The target was the 3',5'-cyclic adenosine monophosphate phosphodiesterase CpdA from Alteromonadales.

Target sequence: MLPEGRVCPQLLQITDTHLFGSPEKSLLGVNTRDSFHAVLDLIEQQPAEIDAFLATGDISQDDSISSYSAFAHGIARFAAPCYWIPGNHDDPRIMATELDNPTLHAAKQIVYPKWQVLLLDSQVKKHTYGFLSESQLLFVEKAVAEYPDRHCLVLLHHNPIPVGCRWLDQHQLKNGSQFLDLLSRLPQVKGVVWGHVHQTLDRMHNGIRLLSTPSTCIQFKPNCDQFTLDTVAPGYRRLTLLDDGEIDTEVLRLKDNPFAPNLASKGY

Starting nanobody (VHH), numbered sequentially along the chain: QVQLQESGGGLVQAGGSLRLSCVASGRIGSIYRSVWFRQAPGKERKFVAAIRGSFTGYAESVKGRFTISRDNAKNTVHLQMNSLKPEDTAVYYCHSRFRGLEEDYWGKGTQVTVSS

A model of the two together, with the target as the first chain:
Amino acid sequence: MLPEGRVCPQLLQITDTHLFGSPEKSLLGVNTRDSFHAVLDLIEQQPAEIDAFLATGDISQDDSISSYSAFAHGIARFAAPCYWIPGNHDDPRIMATELDNPTLHAAKQIVYPKWQVLLLDSQVKKHTYGFLSESQLLFVEKAVAEYPDRHCLVLLHHNPIPVGCRWLDQHQLKNGSQFLDLLSRLPQVKGVVWGHVHQTLDRMHNGIRLLSTPSTCIQFKPNCDQFTLDTVAPGYRRLTLLDDGEIDTEVLRLKDNPFAPNLASKGY
Amino acid sequence: QVQLQESGGGLVQAGGSLRLSCVASGRIGSIYRSVWFRQAPGKERKFVAAIRGSFTGYAESVKGRFTISRDNAKNTVHLQMNSLKPEDTAVYYCHSRFRGLEEDYWGKGTQVTVSS
């Protein structure tokens, strides 16, 4: 799984790609295939090795087979495993057929020498907000009990805490408090990472690092009560999981942002 | 110092097969990732296949027909091309990154021509 002698996994989170079946389509003035490929080019420019991609949902905007195929095609050049979860825009049935091959995995648990990574499904059918079922919460407990000496990173699509945007926070993980309370009783859990909010966040909460990551296409302005687009560039997050349970992480964004959204937009 | 040399191209009829090789030489460590690209006349260079350890990736247009593989003992990457179509006609380039080196290395290319 890791190269010989390396115990620290080097993972890349990509999120909220919002791809369309048609290559000409834009989301709020941004062609999402073009911005996705620009972010992939940025990733390729970095010298660091990639042990896996973590795709944290909203891969497709229109749930077309072609949109999921476009994601798979873009990722293929890295020849790295990619573990994915659905966001609120995704169709898990289409994902299960189109993103299932030796490199693209529906797997919910990744086991490394000193870490495990858990990918949770917070999708609620036909709703924008998220919820973690009892079986998802039990899965976390069982995974930690299975590997009690490993540090644990948990990923989901929806934000488990409010991010300070009223319009976004109405669509957060509805049982975020229950989820975080469970995690506070599991000292192996060192971090929680999500998408959905199209914003960068890095905060400590009771010894757990809380991280959100920019979209590969459009970004949302922090601390806004109403839908508001940001002017910051698309990007991705690097995660290096250190033996001592610390997370070395960086958000990288396109330079000289060539993807200007339609700032007059009132929603999508 | 590091050089990549492609071989195995040529002229073949539609439905035929070719096997491309990319040999790395020079003062190198092990291969981290190798990628085959192709460029048809007047077109942009396009991704074909990639390999990194046991993991592979393929362009949709070649999936099921092309197989990428690696011979670590010889620092060689292969592309087995079956069921060739005229639209596979292109110059094929290999591209590799090596552990411990930060630069990308490209071969000079090998021509593949598929006649109908």

All structures and mutational effects described here were inferred from computational predictions rather than measured.

## Candidate 1: positions 50, 59 and 99

With p.Ala50Ile, p.Ala59Gly and p.Arg99Tyr, the binder was expected to bind far less tightly than the starting design, which served as the baseline. Binder Ala50 had rested against target Arg77, Ala59 had grazed His73, and Arg99 had packed against Pro3 and formed a salt bridge with Glu49. The variant could not be placed reliably on the target. Crowding by isoleucine or loss of the salt bridge may have been responsible, but the effects were inseparable.

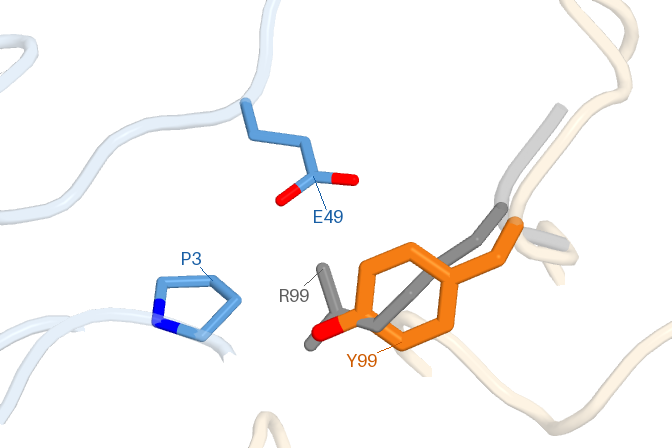
The p.Arg99Tyr site overlaid on the baseline pose, with the old side chain in gray, the new one in orange, and target Pro3 and Glu49 in blue. Only one of the repeated predictions is pictured each time, with dashes for its possible hydrogen bonds; the description keeps to bonds found in a majority of the models.

## Candidate 2: positions 32, 35 and 56

The p.Tyr32Leu, p.Val35Ala and p.Thr56Asp variant was predicted to engage the target much less strongly than the baseline did. Binder Tyr32 had lain against target Glu49 and hydrogen-bonded to the Ile50 backbone, Val35 had brushed Arg77, and the Thr56 backbone had bonded to Thr103. Leucine lacks tyrosine's ring and hydroxyl, but with no dependable model of the complex, no single mutation could be blamed.

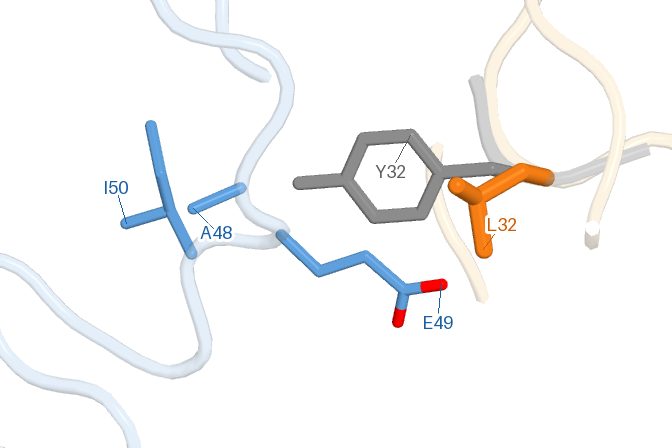
The p.Tyr32Leu site overlaid on the baseline pose, beside target Ala48, Glu49 and Ile50.

## Candidate 3: position 95

With p.His95Val, the binder likely ranked below the baseline in predicted affinity. Neither side chain at this CDR3 position made lasting contact with the target, and binder Arg33 even gained a hydrogen bond to the backbone of target Arg77. The contacts therefore did not explain the decline.

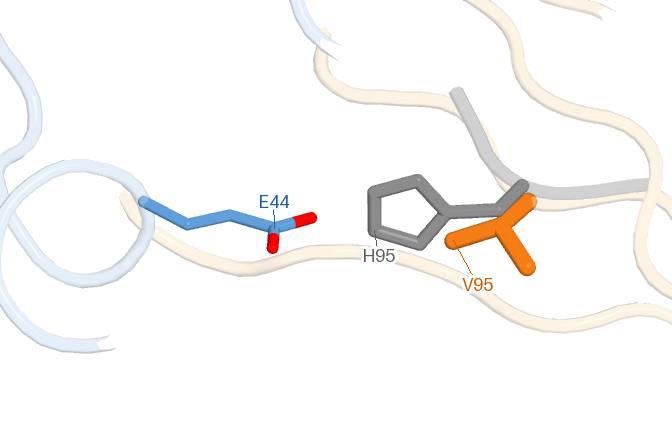
The p.His95Val site with target Glu44.

## Candidate 4: positions 32 and 56

With p.Tyr32Asn and p.Thr56Phe, binding was expected to be far weaker, and its geometry became uncertain. Asparagine can form hydrogen bonds, but may have been too short to replace tyrosine against target Glu49 and Ile50. Both replacements of binder Tyr32 had now fared badly, though each was accompanied by a mutation of Thr56.

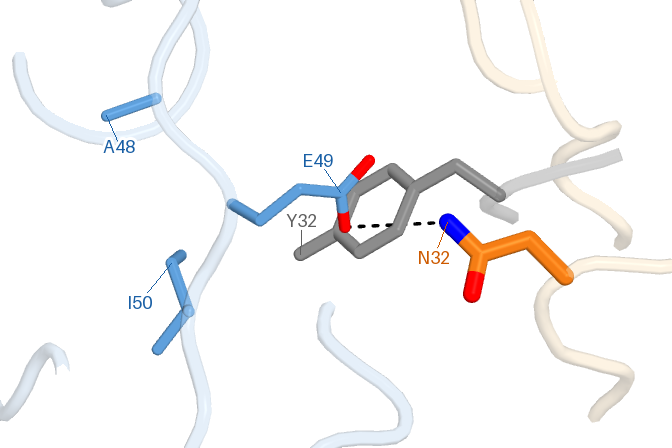
The p.Tyr32Asn site with target Ala48, Glu49 and Ile50.

## Candidate 5: positions 52 and 55

The p.Arg52Thr and p.Phe55Leu variant engaged the target far less strongly than the baseline in the prediction. In CDR2, Arg52 had hydrogen-bonded to the backbone of target Ala79 and packed against Ala79 and Ala80, while Phe55 had covered Ala79 and Pro81. Shrinking both side chains may have loosened the hold on this loop, but no credible arrangement emerged to show which mattered.

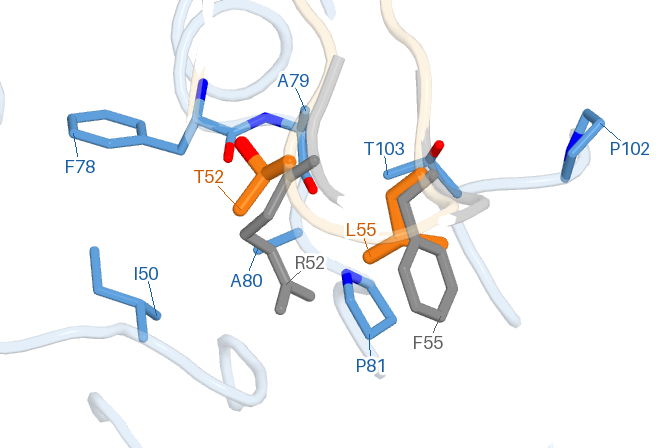
The p.Arg52Thr and p.Phe55Leu sites overlaid on the baseline pose, near target Ala79, Ala80 and Pro81.

## Candidate 6: position 35

With p.Val35Gln, the binder was predicted to rank above the baseline. Valine at this CDR1 position had only skimmed target Arg77, whereas glutamine hydrogen-bonded to both Glu44 and the Arg77 backbone. Its longer, polar side chain apparently suited a site where an amide could bridge these helical residues. This candidate became the baseline.

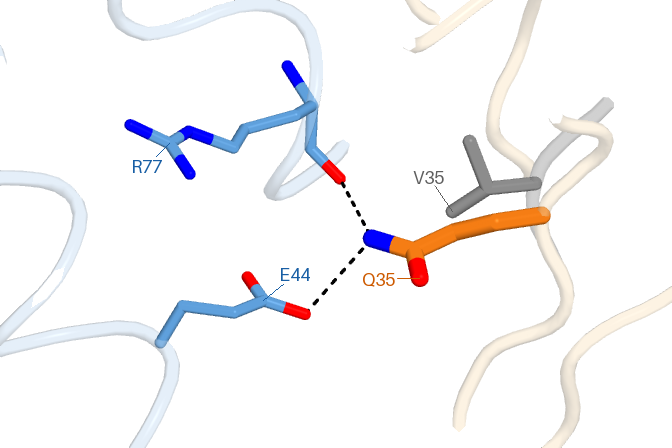
The p.Val35Gln site with target Glu44 and Arg77.

## Candidate 7: positions 55 and 56

With p.Phe55Leu and p.Thr56Arg, the binder was expected to bind about as tightly as the baseline. Phe55 had rested on target Pro81 in that baseline, and leucine extended the packing to Ala79, Ala80 and Thr103. At position 56, however, the backbone hydrogen bond to target Thr103 gave way to a glancing contact. The changes may have offset each other, and neither was retained.

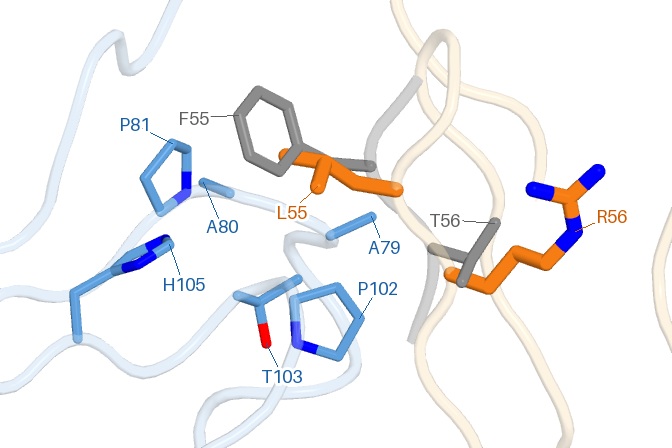
The p.Phe55Leu and p.Thr56Arg sites with target Ala79, Ala80, Pro81 and Thr103.

## Candidate 8: positions 55, 97 and 102

The p.Phe55Leu, p.Arg97Lys and p.Glu102Lys variant was modelled as engaging the target more strongly than the baseline did. Leucine again spread across target Ala79, Ala80 and Pro81, a nonpolar patch plausibly suited to its branched shape. Lys97 kept arginine's hydrogen bond to the target's Glu44 backbone but lost that to Gln46.

Binder residue 102 only grazed target Pro47 before and after, although reversing its charge may have helped near an acidic surface. Binder Arg99 also gained packing against target Glu49. The benefit could not be assigned to one mutation, and all three entered the baseline.

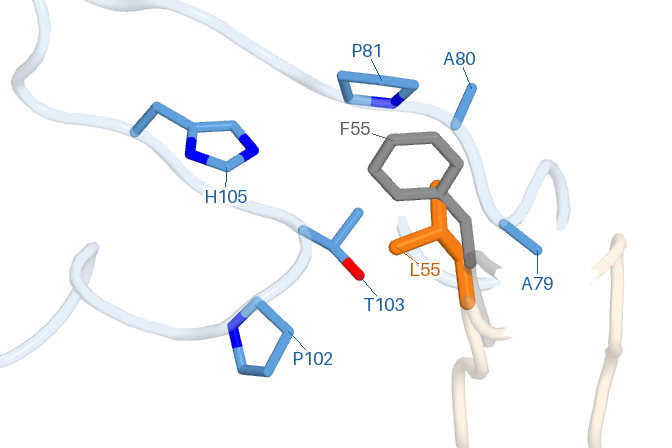
The p.Phe55Leu site with target Ala79, Ala80 and Pro81.

## Candidate 9: positions 55, 57 and 99

With p.Leu55Phe, p.Gly57Leu and p.Arg99Lys, the binder likely ranked far below the baseline in predicted affinity, and its placement was unresolved. Phenylalanine had been accommodated at position 55 before, which cast more suspicion on the other mutations. Binder Gly57 had lain near target Ala76, where leucine may not have fitted. Lysine preserved the charge of Arg99, but perhaps not its fit against target Pro3 and Glu49.

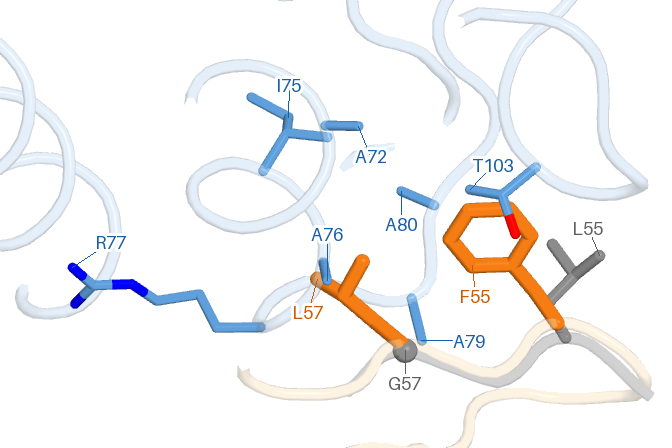
The p.Leu55Phe and p.Gly57Leu sites overlaid on the baseline pose, near target Ala76, Ala79 and Ala80.

## Candidate 10: position 52

With p.Arg52Thr alone, the binder was expected to bind far less tightly. In the current baseline, Arg52 packed against target Ala79 and hydrogen-bonded to the Ile50 backbone. Threonine probably lacked the reach to link these separate loop segments, and no reliable complex was obtained. This mutation could thus have accounted for the result of candidate 5.

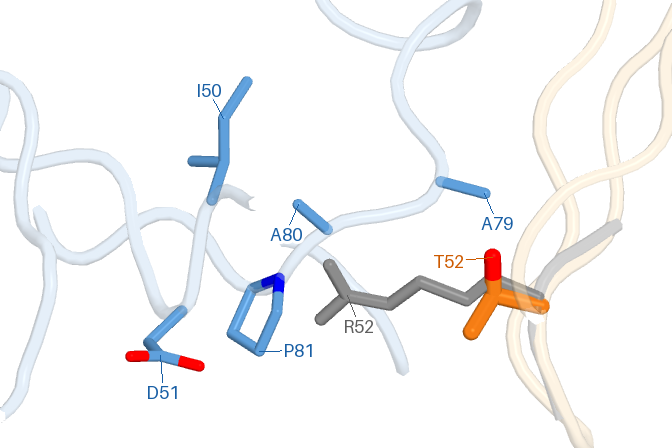
The p.Arg52Thr site overlaid on the baseline pose, near target Ile50, Asp51 and Ala79.

## Candidate 11: positions 52 and 56

The p.Arg52Thr and p.Thr56Arg variant was predicted to engage the target much less strongly than the baseline did, again without a well-defined orientation. Binder Thr56 by now made only marginal contact with target Ala79 and Thr103. An arginine there evidently could not replace the one that had reached target Ile50 from position 52.

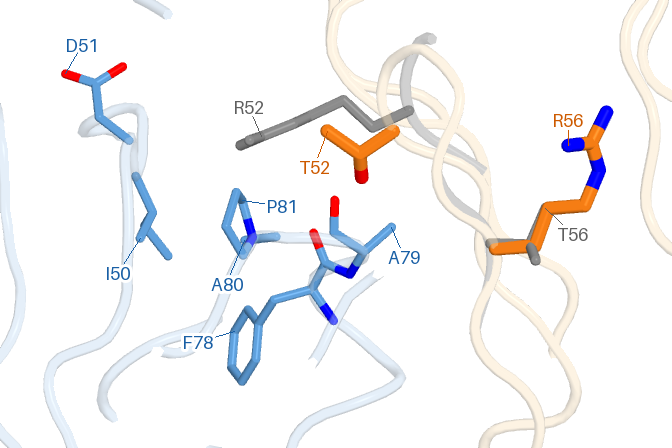
The p.Arg52Thr and p.Thr56Arg sites overlaid on the baseline pose, near target Ile50, Ala79 and Pro81.

## Candidate 12: position 35

With p.Gln35Val, the binder fell far below the baseline in predicted affinity. The reversion removed the hydrogen bonds to target Glu44 and the Arg77 backbone, leaving only a faint contact with Arg77. Together with candidate 6, it supported the value of glutamine in two different sequence backgrounds.

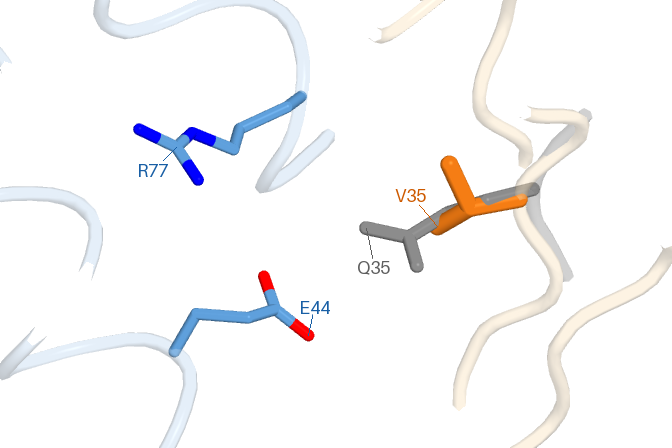
The p.Gln35Val site with target Glu44 and Arg77.

## Candidate 13: positions 51, 52 and 97

With p.Ile51Gln, p.Arg52Thr and p.Lys97Arg, much weaker binding was expected. Binder Ile51 had only brushed target Ala79, and Lys97 had bonded to the Glu44 backbone. The variant's contacts could not be established, and because removing Arg52 had been so damaging by itself, little could be learned about the other mutations.

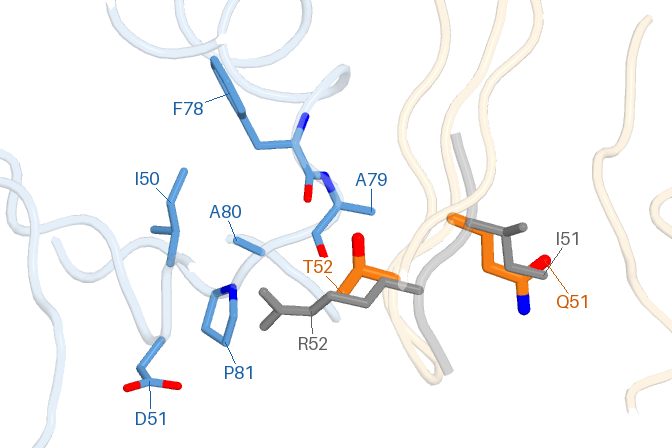
The p.Ile51Gln and p.Arg52Thr sites overlaid on the baseline pose, near target Ile50, Ala79 and Ala80.

## Candidate 14: positions 52, 97 and 103

The p.Arg52Thr, p.Lys97Arg and p.Glu103Gly variant was computed to engage the target far less strongly than the baseline did. Binder Glu103 had made no persistent contact with the target. Removing its charge did not make up for the loss of Arg52, and the binding mode remained unclear.

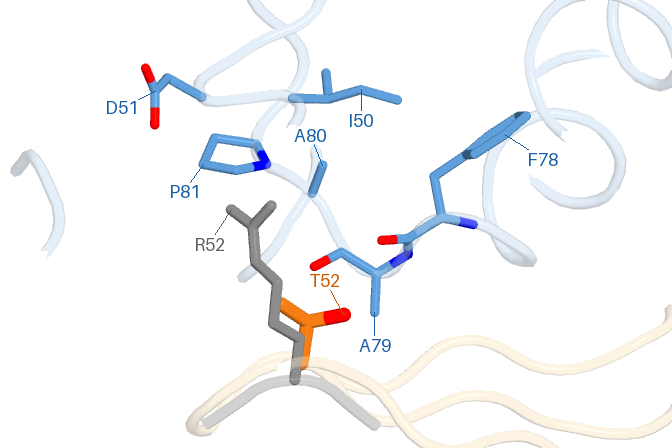
The p.Arg52Thr site overlaid on the baseline pose, with target Ile50, Phe78 and Ala79.

## Candidate 15: position 50

With p.Ala50Tyr, the binder was predicted to rank far below the baseline. The methyl group of binder Ala50 had sat directly against target Arg77, and with tyrosine there the complex could not be modelled convincingly. The likeliest explanation was a lack of room, which would also fit the result with isoleucine in candidate 1.

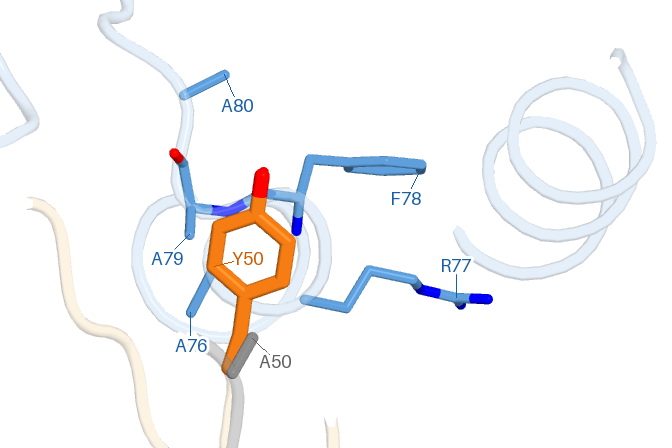
The p.Ala50Tyr site overlaid on the baseline pose, near target Ala76, Arg77 and Phe78.

## Candidate 16: positions 52 and 97

With p.Arg52Thr and p.Lys97Arg, the binder was expected to bind far less tightly, and no trustworthy placement was found. Arginine at position 97 had been compatible with the starting interface, so the more probable cause was again the loss of Arg52's contacts with target Ile50 and Ala79.

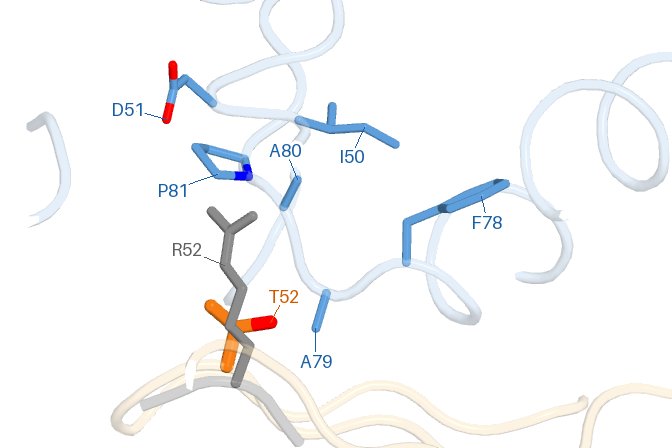
The p.Arg52Thr site with target Ile50, Asp51 and Ala79.

## Candidate 17: positions 97 and 104

The p.Lys97Arg and p.Asp104Ser variant was predicted to engage the target more strongly than the baseline did. Arg97 made the same hydrogen bond to the backbone of target Glu44 as lysine had. Binder Asp104 had placed a negative charge near Glu44, whereas the neutral serine made no sustained target contact. Relief of that repulsion was a plausible explanation, although neither mutation was tested alone. Both were retained.

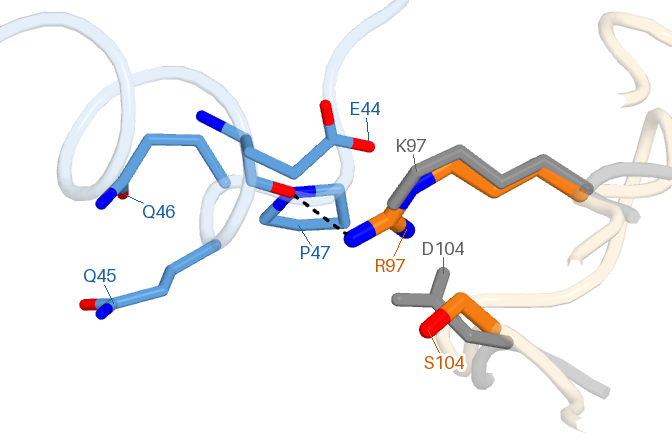
The p.Lys97Arg and p.Asp104Ser sites with target Glu44, Gln45, Gln46 and Pro47.

## The resulting design

Candidate 17 was the best design overall, with a confidently modelled interface and far stronger predicted binding than the starting nanobody. Since position 97 had returned to arginine, its net mutations were p.Val35Gln, p.Phe55Leu, p.Glu102Lys and p.Asp104Ser.

Final sequence: QVQLQESGGGLVQAGGSLRLSCVASGRIGSIYRSQWFRQAPGKERKFVAAIRGSLTGYAESVKGRFTISRDNAKNTVHLQMNSLKPEDTAVYYCHSRFRGLKESYWGKGTQVTVSS

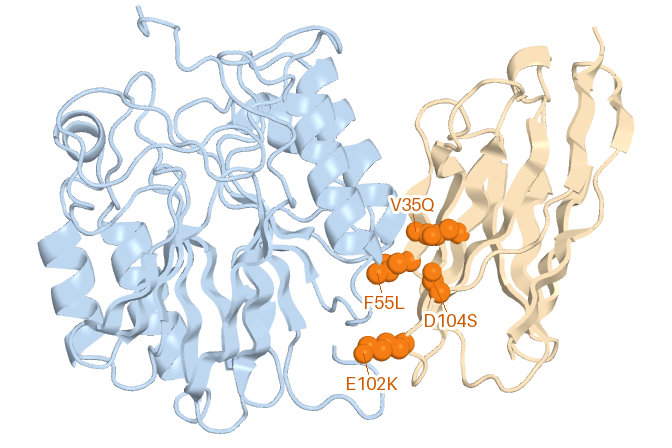
The final complex, with the target in pale blue, the binder in pale orange, and side chains that differ from the start as orange spheres.

## Preferences of the target

Around target Glu44, the predictions favored hydrogen-bond donors and positive charge. Binder Gln35, the best-supported improvement, bridged Glu44 and the Arg77 backbone. Binder Arg33 formed a salt bridge with Glu44 and packed against Phe78, while either arginine or lysine at position 97 could bond to the Glu44 backbone.

Along the target's loops, the models favored long side chains combining packing with polar contacts. Binder Arg52 linked target Ile50 to Ala79 and Ala80, and every variant with threonine there fared far worse. Binder Tyr32 and Arg99 both engaged target Glu49, the latter despite lying near the like-charged Arg6, but they were only ever replaced alongside other residues.

Elsewhere, close fit appeared to matter. Binder Ala50 and framework Phe47 lay against target Arg77, and Leu55 covered Ala79, Ala80, Pro81 and Thr103, although leucine's advantage over phenylalanine was never isolated. In the final model, binder Glu60 also hydrogen-bonded to target His73, and Lys102 packed against Pro47.

Overall, the predictions favored keeping Gln35, Arg52 and His95, the last for reasons the contacts did not reveal. They argued against bulk at binder position 50 and, more tentatively, against bulk at position 57 or an acidic residue near target Glu44.